Q: A lone tryptophan sits on a strand in this site, just ahead of a loop that begins with an aspartate. The target is an EVE domain-containing protein from Planctomycetota, possibly one domain of it, and the binder is a nanobody.

Target sequence: MATFLLKTEPGTFSYDDLVRDGRCTWDGVTNPAALQAIRSMKKGDEAMIYHTGDEKAVVGLAKVTRAAYEDPARPGLNDRGEPKFAVVDLSPLRAVKSPLTLADIKADKRFTAFALVKQGRLSVMPVPDALAKAIREKTGL

Starting nanobody: QLQLVESGGGLVQAGGSMRLSCAASRNLSHGALGWHRQAPGKQRELVAKIKYTITEYADSVKGRFTISRDNTKNTVYLQMNSLKVEDTAVYYCAAYSISYADIYWGQGTQVTVSS

In silico complex, binder last:
């Protein structure tokens, strides 16, 4: 089981929307590193949902229910035969007991090299196991 | 492949009403839908956005325009009342992706309001 962090603007799609719907197809990713992270996801992996904008916080946990496939709105494969615009399906697991903000993460030296801190434009990233454990402890996940 | 097809545009006198429709080729019940417009010489601007029952409007259209959706028909509507000459624009249907609010655009429909 691997853990990832996925960013969304909550006015467009929030963790509460995911809970209301019971599922989603996580689409719209174009950044090559983010797409590669999506392509690496497996069924049963976990996704930490991060709200951008004013919140800037980890707010909930989701489960990968379908591994990467071609976005039906943007079908096609890259030169390696992989989905060019890869999407995954998610279902909600549980909301945090306490949100973990970007400011909280920046104040913790364990996260100095974490992609959320170092690569502000990256919307999908793997979370190293030690950091995933720290985030779960801080949030009550 | 996602396709958004607008309809309902045309010529209307100031003070009149018009309803735009946008049919999507795929189910869009998850996420936000909207209308944007681009007047001659202007940048494209948000007109109205809907996520489930939550709506957002540009200040210039509040009280005159109403966005709604019918998820059974994969269709979003824009009811435009009390139309003004400054509402003249090409109106684009928009579907917003989850990750980066990336926008899937329709081809646009012309709305012309005559004095």
């Amino acid at each position: 089981m691997a853990t990832f962090l996925l960013k969304t603007e909550p006015g467009t799609f929030s963790y509460d929307d995911l809970v209301r719907d019971g599922r989603c197809t996580w689409d719209g990713v174009t950044n090559p590193a983010a797409l590669q992270a999506i392509r690496s996801m497996k069924k049963g992996d976990e996704a930490m949902i991060y709200h951008t904008g004013d919140e800037k916080a980890v707010v909930g946990l989701a489960k990968v229910t379908r591994a990467a496939y071609e976005d039906p709105a943007r079908p096609g494969l890259n030169d390696r035969g992989e989905p060019k615009f890869a999407v995954v399906d998610l279902s909600p697991l549980r909301a945090v007991k306490s949100p973990l903000t970007l400011a909280d993460i920046k104040a913790d030296k364990r996260f100095t090299a974490f992609a959320l801190v170092k690569q502000g434009r990256l919307s999908v990233m793997p979370v190293p196991d030690a950091l995933a454990k720290a985030i779960r402890e801080k949030t009550g996940l | 492949q996602l396709q958004l097809v607008e309809s309902g545009g045309g010529l209307v006198q100031a003070g009149g009403s018009m309803r735009l429709s946008c049919a999507a080729s795929r189910n869009l019940s998850h996420g936000a839908l909207g209308w944007h417009r681009q007047a001659p010489g202007k940048q494209r601007e948000l007109v109205a956005k809907i996520k489930y029952t939550i709506t957002e409007y540009a200040d210039s259209v509040k009280g005159r325009f109403t966005i709604s959706r019918d998820n059974t028909k994969n269709t979003v509507y824009l009811q435009m009342n009390s139309l003004k000459v400054e509402d003249t624009a090409v109106y684009y249907c928009a579907a917003y992706s989850i990750s980066y609010a990336d926008i899937y655009w329709g081809q646009g429909t012309q709305v012309t309001v005559s004095s």

How do the two meet?

A: Every structure and binding effect here is computed, not measured. Numbering runs sequentially along each chain, with no antibody scheme. In the binder's CDR3, Ile98 rests against that tryptophan, target Trp26, while the loop's backbone hydrogen-bonds to target Asp27. CDR1 and CDR2 reach a target helix carrying Asp17, Arg20 and Asp21. All substitutions are in the binder, and the starting design is the first running best.

Q: If alanine 32 to aspartate and serine 99 to arginine were adopted, would they be worth keeping?

A: No, predicted binding declines sharply. In the running best, Ala32 grazes target Thr12 and Ser99 pairs backbone to backbone with target Asp27. The variant has no reliable placement, so contacts cannot show which new charge is responsible.

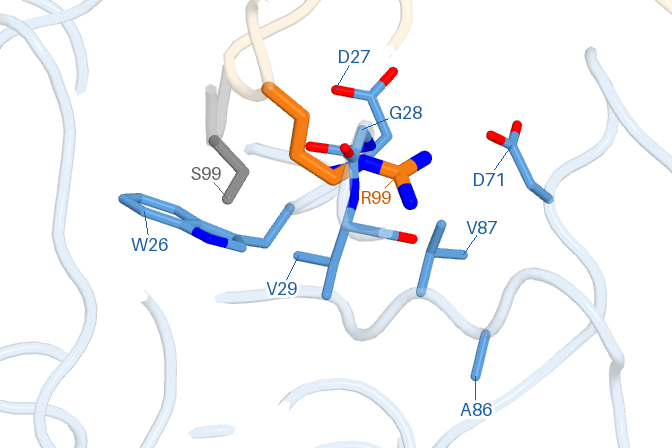
Serine 99 to arginine, overlaid on the earlier pose near target Trp26 and Asp27, with the old side chain gray, the new one orange and target residues blue. Each close-up shows one of several predicted models, with close polar atoms joined by dashes; the discussion ignores those that don't recur across predictions.

Q: Could you say whether arginine 26 to methionine with isoleucine 98 to tyrosine is a favourable change?

A: No, it is predicted to be very unfavourable. Arg26 normally leans on target Pro72, and Ile98 nestles among target Phe13, Cys24 and Trp26. Tyrosine may be too large for that hydrophobic patch, but the modelled complex is uncertain and the substitutions come together.

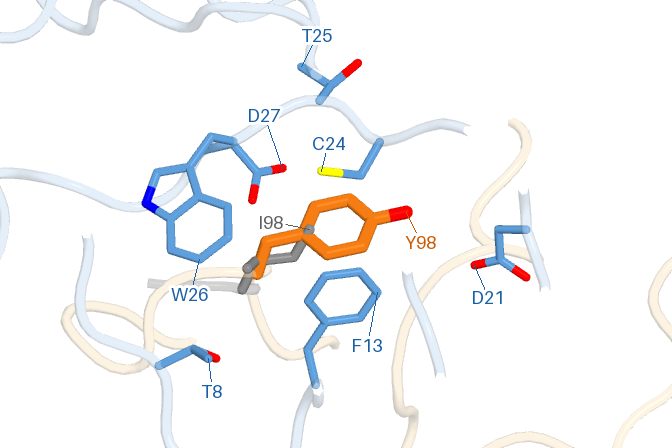
Isoleucine 98 to tyrosine, with target Phe13, Cys24 and Trp26.

Q: Is histidine 30 to glutamine expected to be affinity-enhancing or affinity-reducing?

A: It is expected to be enhancing, and this design becomes the running best. In CDR1, His30 touches and hydrogen-bonds to target Asp21. Gln30 keeps the bond, adds others to the target backbone at Arg23 and Thr25, and lies against Phe13 and Cys24. Its flexible amide, both donor and acceptor, probably reaches groups that the ring cannot. Elsewhere, binder Leu2 gains a backbone bond with target Ala73.

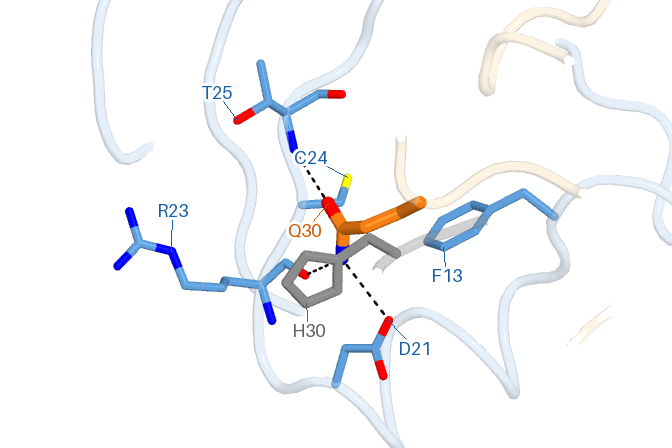
Histidine 30 to glutamine, with target Asp21, Arg23 and Thr25.

Q: Good or bad for binding: serine 99 to phenylalanine?

A: Very bad, the prediction says. Ser99 hydrogen-bonds to the target backbone at Asp27, Gly28 and Val29, whereas the variant finds no convincing fit. The likely reason is that such closely approaching backbones leave no room for an aromatic ring.

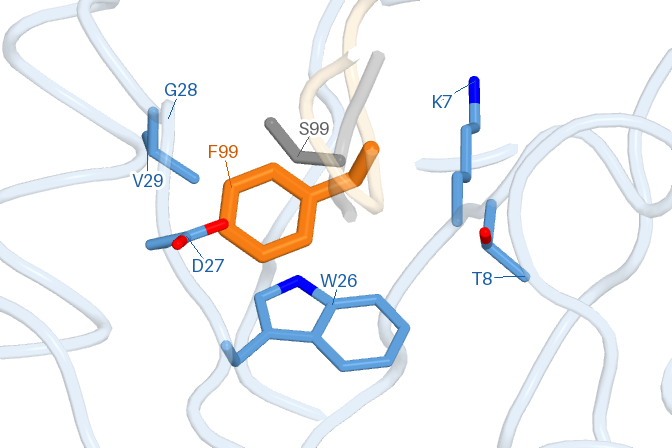
Serine 99 to phenylalanine, with target Asp27, Gly28 and Val29.

Q: Is the variant with serine 97 to threonine and tyrosine 100 to glycine a poorer binder than the running best?

A: No, it is predicted to be a better binder, and both CDR3 substitutions carry forward. Thr97 keeps serine's contact with target Asp27 and extends to Gly28. Gly100 gives up tyrosine's packing against target Glu9 and Thr12, while binder Tyr52 gains a hydrogen bond to target Arg20. The added methyl may fill a gap, or glycine may let the loop settle; their shares cannot be separated.

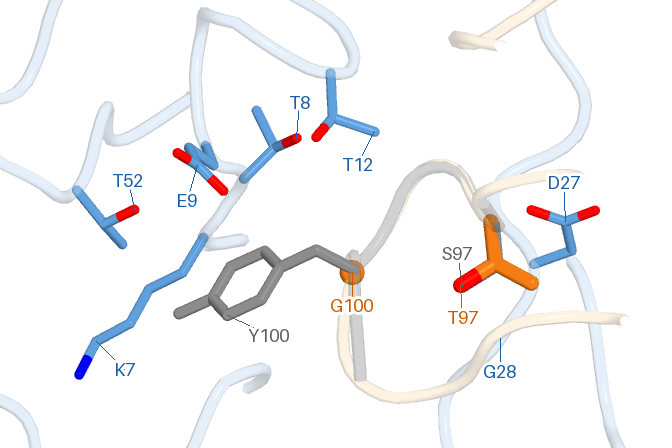
Serine 97 to threonine and tyrosine 100 to glycine, with target Glu9, Thr12, Asp27 and Gly28.

Q: Would glycine 31 to histidine, lysine 51 to asparagine and aspartate 102 to glutamate be worth keeping?

A: Yes, predicted binding improves, making this the running best. Gly31 only brushes target Thr12, but His31 hydrogen-bonds to target Asp27. In CDR2, Asn51 trades lysine's salt bridge with target Asp17 for a hydrogen bond, and bonds to the target backbone at Gly11 and Thr12 instead of Pro10. In CDR3, Glu102 retains the salt bridge to target Arg74 and adds a hydrogen bond to Thr30, perhaps through its longer reach. The credit belongs to the set.

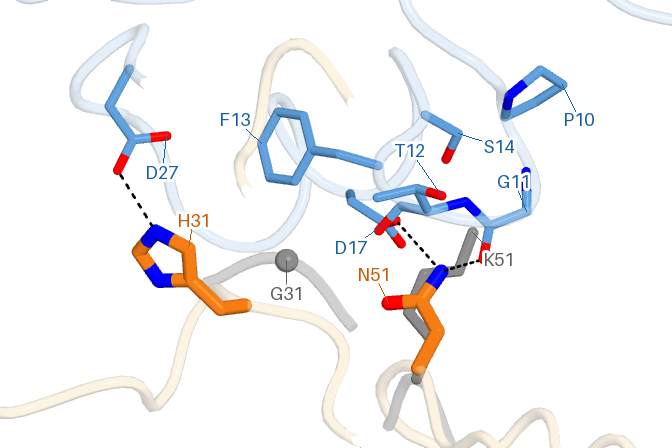
Lysine 51 to asparagine and glycine 31 to histidine, with target Gly11, Thr12, Asp17 and Asp27.

Q: Are arginine 26 to phenylalanine, alanine 32 to threonine and isoleucine 98 to valine favourable together?

A: No, they are computed to be unfavourable. Thr32 adds a hydrogen bond to the backbone of target Thr12, but Phe26 loses arginine's contact with target Pro72. The shorter Val98 keeps its backbone bonds yet stops packing against target Asp27. The losses seem to outweigh the gain.

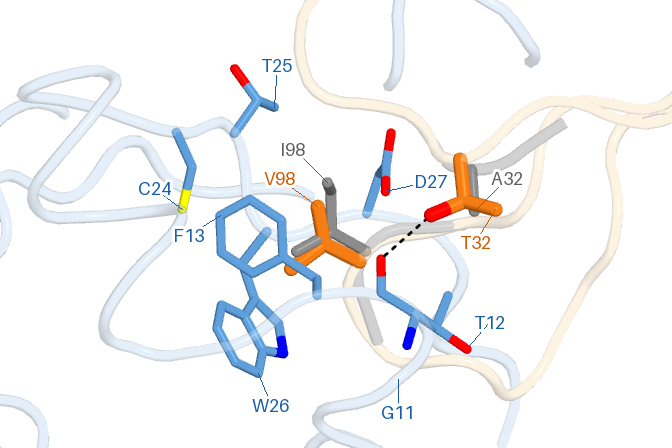
Isoleucine 98 to valine and alanine 32 to threonine, with target Thr12, Phe13 and Trp26.

Q: Are threonine 97 to arginine and isoleucine 98 to aspartate expected to enhance or reduce affinity?

A: They are expected to reduce it greatly, and no dependable pose emerges. In the running best, Thr97 lies against target Asp27 and Gly28, and Ile98 covers target Phe13 and Trp26. Burying a carboxylate against those rings is probably costly, and arginine may crowd the loop.

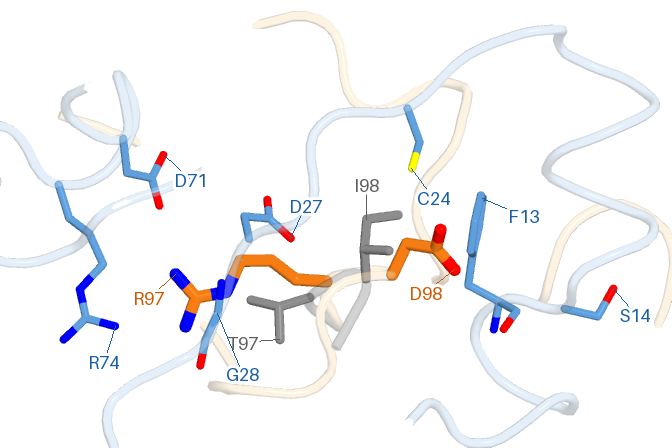
Isoleucine 98 to aspartate and threonine 97 to arginine, overlaid on the earlier pose near target Phe13, Asp27 and Gly28.

Q: Good or bad for binding: alanine 101 to leucine?

A: Neither, as predicted binding barely changes, so the running best keeps alanine. This CDR3 residue skims target Gly28, and leucine merely skims Ser123 as well, apparently finding little to bury itself against. Binder Tyr52 loses its hydrogen bond to target Asp21 without evident cost.

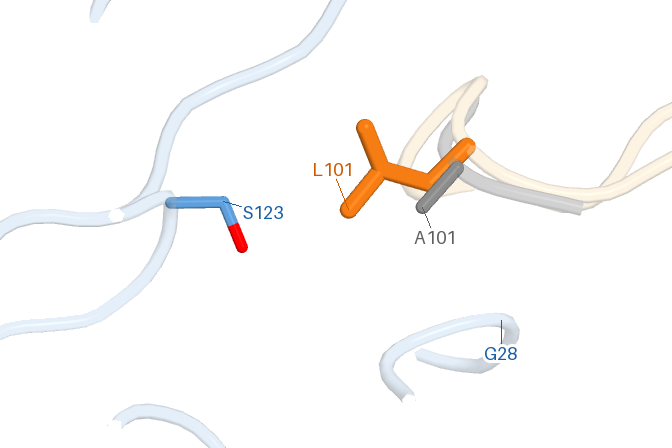
Alanine 101 to leucine, with target Gly28 and Ser123.

Q: Does isoleucine 98 to leucine with serine 99 to valine make a poorer binder than the running best?

A: Yes, a far poorer one by prediction. Leu98 touches target Phe13 and Cys24 but loses Trp26 and the backbone bond to Thr8. Val99 rests on target Thr8 and Trp26 without serine's bonds to Asp27. Even these modest changes in shape may push the CDR3 backbone out of alignment.

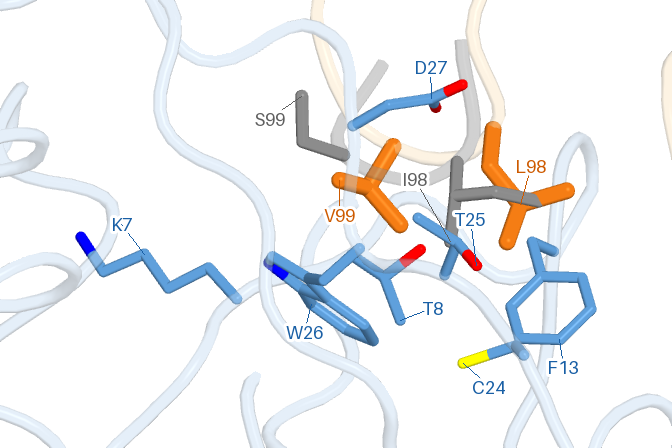
Isoleucine 98 to leucine and serine 99 to valine, with target Thr8, Phe13, Trp26 and Asp27.

Q: If glutamine 30 to phenylalanine and tyrosine 52 to glycine were adopted, would they be worth keeping?

A: No, modelled binding declines. Phe30 touches target Asp21 and Arg23 but cannot make the amide's hydrogen bonds. Gly52 scarcely reaches target Arg20, whereas tyrosine lies across Asp17 and Arg20 and bonds to Asp21. Either substitution could loosen the hold on the helix.

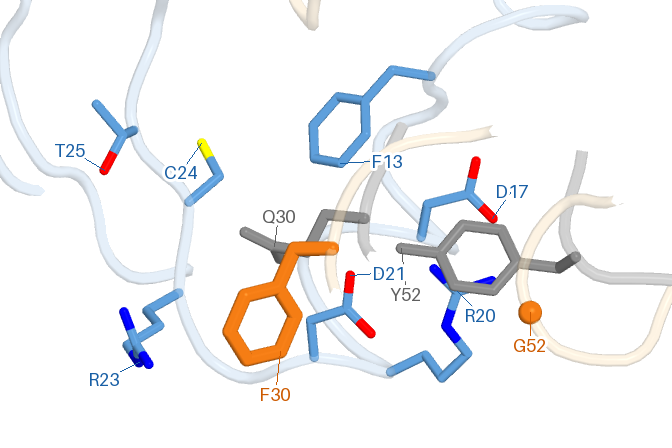
Glutamine 30 to phenylalanine and tyrosine 52 to glycine, with target Asp17, Arg20, Asp21 and Arg23.

Q: Could you say whether histidine 31 to glycine, tyrosine 52 to glycine and isoleucine 98 to proline are favourable?

A: No, they are predicted to be strongly unfavourable, with no trustworthy bound arrangement. The glycines remove side chains that meet target Asp27 and the helix. Proline lacks a backbone amide hydrogen, so it may disrupt the bonding of Ile98's backbone to target Thr8 and Asp27.

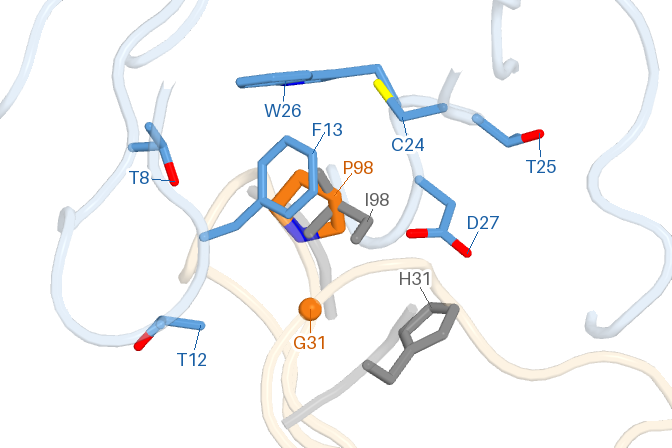
Histidine 31 to glycine and isoleucine 98 to proline, with target Thr8, Trp26 and Asp27.

Q: Is glutamine 30 to isoleucine expected to be affinity-enhancing or affinity-reducing?

A: It is expected to be reducing. Ile30 still sits against target Asp21 and Cys24, but the hydrogen bonds to Asp21 and the Arg23 backbone disappear, as does binder Glu102's bond to target Thr30. As the only substitution, it suggests that packing here cannot replace well-placed polar groups.

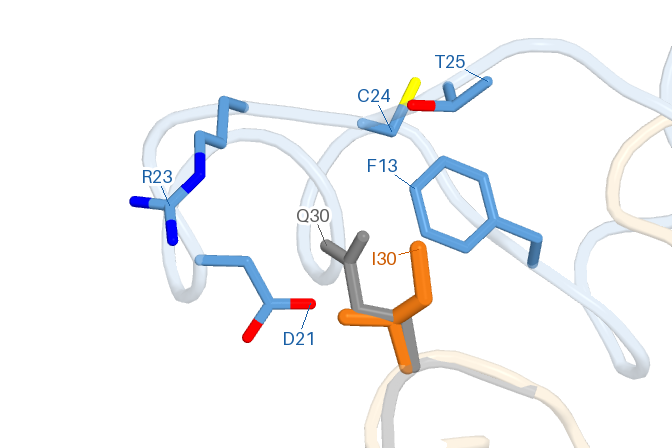
Glutamine 30 to isoleucine, with target Asp21, Arg23 and Cys24.

Q: Good or bad for binding: threonine 97 to asparagine, serine 99 to asparagine and tyrosine 104 to tryptophan?

A: Very bad, as modelled. Asn97 loses threonine's packing against target Asp27, and Asn99 loses serine's hydrogen bonds to it. At the end of CDR3, Tyr104 bonds to target Asp71 and leans on Arg74, while Trp104, lacking the hydroxyl, touches target Ala73 instead. Any of these losses may contribute.

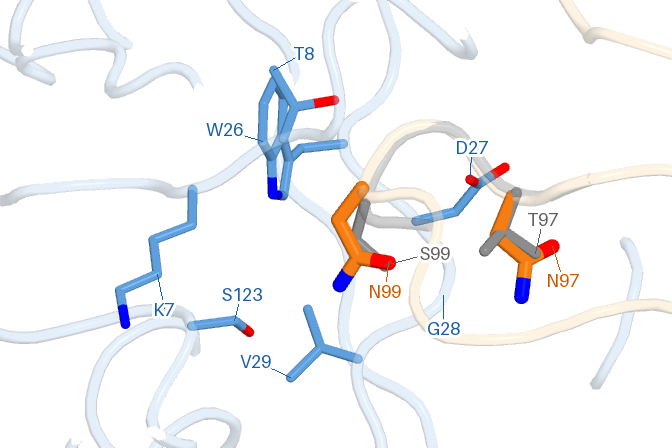
Serine 99 to asparagine and threonine 97 to asparagine, with target Trp26, Asp27 and Gly28.

Q: Is the design with lysine 49 to glutamate, threonine 97 to serine and tyrosine 104 to proline a poorer binder than the running best?

A: Yes, it is predicted to be much poorer, and its placement is unresolved. Glutamate reverses the charge of a CDR2 residue that bonds to target Thr12, and proline removes the side chain meeting target Asp71 and Arg74. Ser97 is compatible with docking in earlier designs, so the other substitutions are likelier causes.

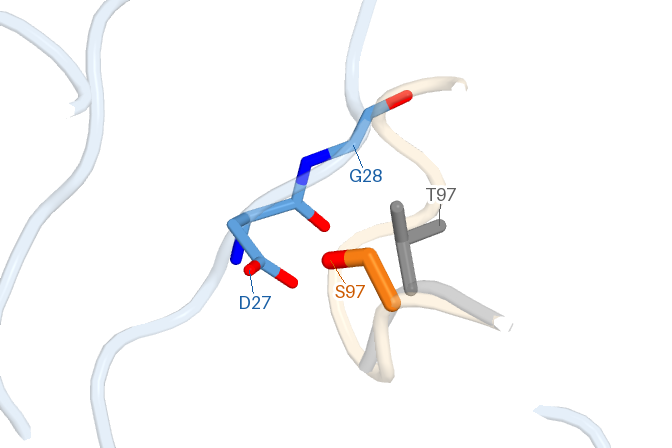
Threonine 97 to serine, overlaid on the earlier pose near target Asp27 and Gly28.

Q: Would arginine 26 to phenylalanine be worth adopting on its own?

A: No, computed binding declines. Arg26 in CDR1 lies along target Pro72 and Ala73, while Phe26 makes no lasting contact. The binder's Gln1 and Leu2 also lose their backbone bonds to that loop, and its Gln30 switches partners. Arginine's long, flexible chain may help seat this edge of the interface.

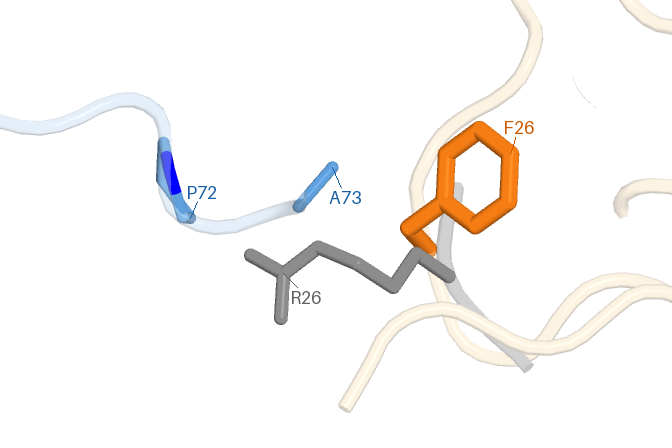
Arginine 26 to phenylalanine, with target Pro72 and Ala73.

Q: Is glutamine 30 to isoleucine with histidine 31 to asparagine a favourable change?

A: No, the prediction is highly unfavourable. Ile30 again packs without hydrogen-bonding, Asn31 loses histidine's bond to target Asp27, and the binder's N-terminus lets go of target Pro72 and Ala73. The drop exceeds that for Ile30 alone, suggesting that histidine's reach matters, at least in this background.

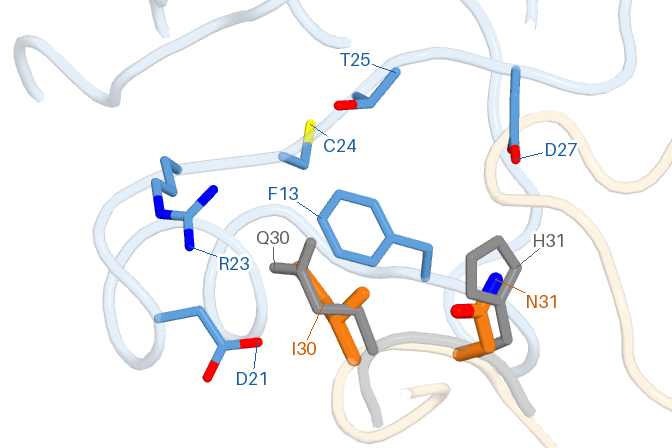
Glutamine 30 to isoleucine and histidine 31 to asparagine, with target Asp21, Cys24 and Asp27.

Q: Are lysine 49 to phenylalanine, tyrosine 52 to tryptophan and serine 99 to phenylalanine expected to enhance or reduce affinity?

A: They are expected to reduce it severely, leaving no credible pose. The original residues hydrogen-bond to target Thr12, Asp21 and Asp27, respectively. Phe99 alone has a similar predicted effect, so this says little about the other two substitutions.

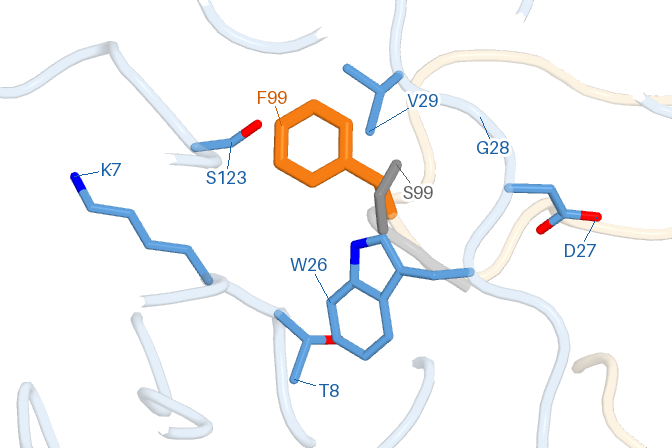
Serine 99 to phenylalanine, with target Trp26, Asp27 and Gly28.

Q: Which design comes out best overall?

A: The one combining histidine 30 to glutamine, glycine 31 to histidine, lysine 51 to asparagine, serine 97 to threonine, tyrosine 100 to glycine and aspartate 102 to glutamate. It is predicted to bind far better than the start, with a confidently modelled interface.

Its sequence is: QLQLVESGGGLVQAGGSMRLSCAASRNLSQHALGWHRQAPGKQRELVAKINYTITEYADSVKGRFTISRDNTKNTVYLQMNSLKVEDTAVYYCAAYTISGAEIYWGQGTQVTVSS

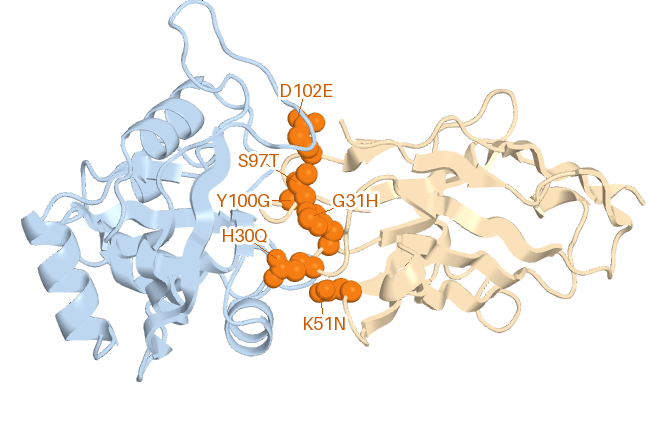
The whole final complex, with the target pale blue, the binder pale orange and side chains that differ from the start as orange spheres.

Q: What does this target want from a binder?

A: The predictions favour a CDR3 whose backbone pairs with target Asp27, with hydrophobic Ile98 against target Phe13 and Trp26, flanked by compact Thr97 and small Ser99. Every design replacing Ile98 fares worse, though always with other substitutions present.

Around that centre, they favour polar side chains of suitable reach: Gln30 for target Asp21 and the nearby backbone, His31 for target Asp27, Lys49 and Asn51 for the target's Thr12 loop, and Tyr52 across the helix. Arg26, Glu102 and Tyr104 engage the target loop from Asp71 to Arg74. Only positions 26, 30 and 99 have these preferences supported by single substitutions, while position 101 tolerates leucine without benefit.

The predictions argue against bulk at binder position 99, charge, proline or altered shape at 98, hydrophobic replacements at 30 and phenylalanine at 26. Above all, they favour preserving the close backbone fit of CDR3 and surrounding it with hydrogen bonds.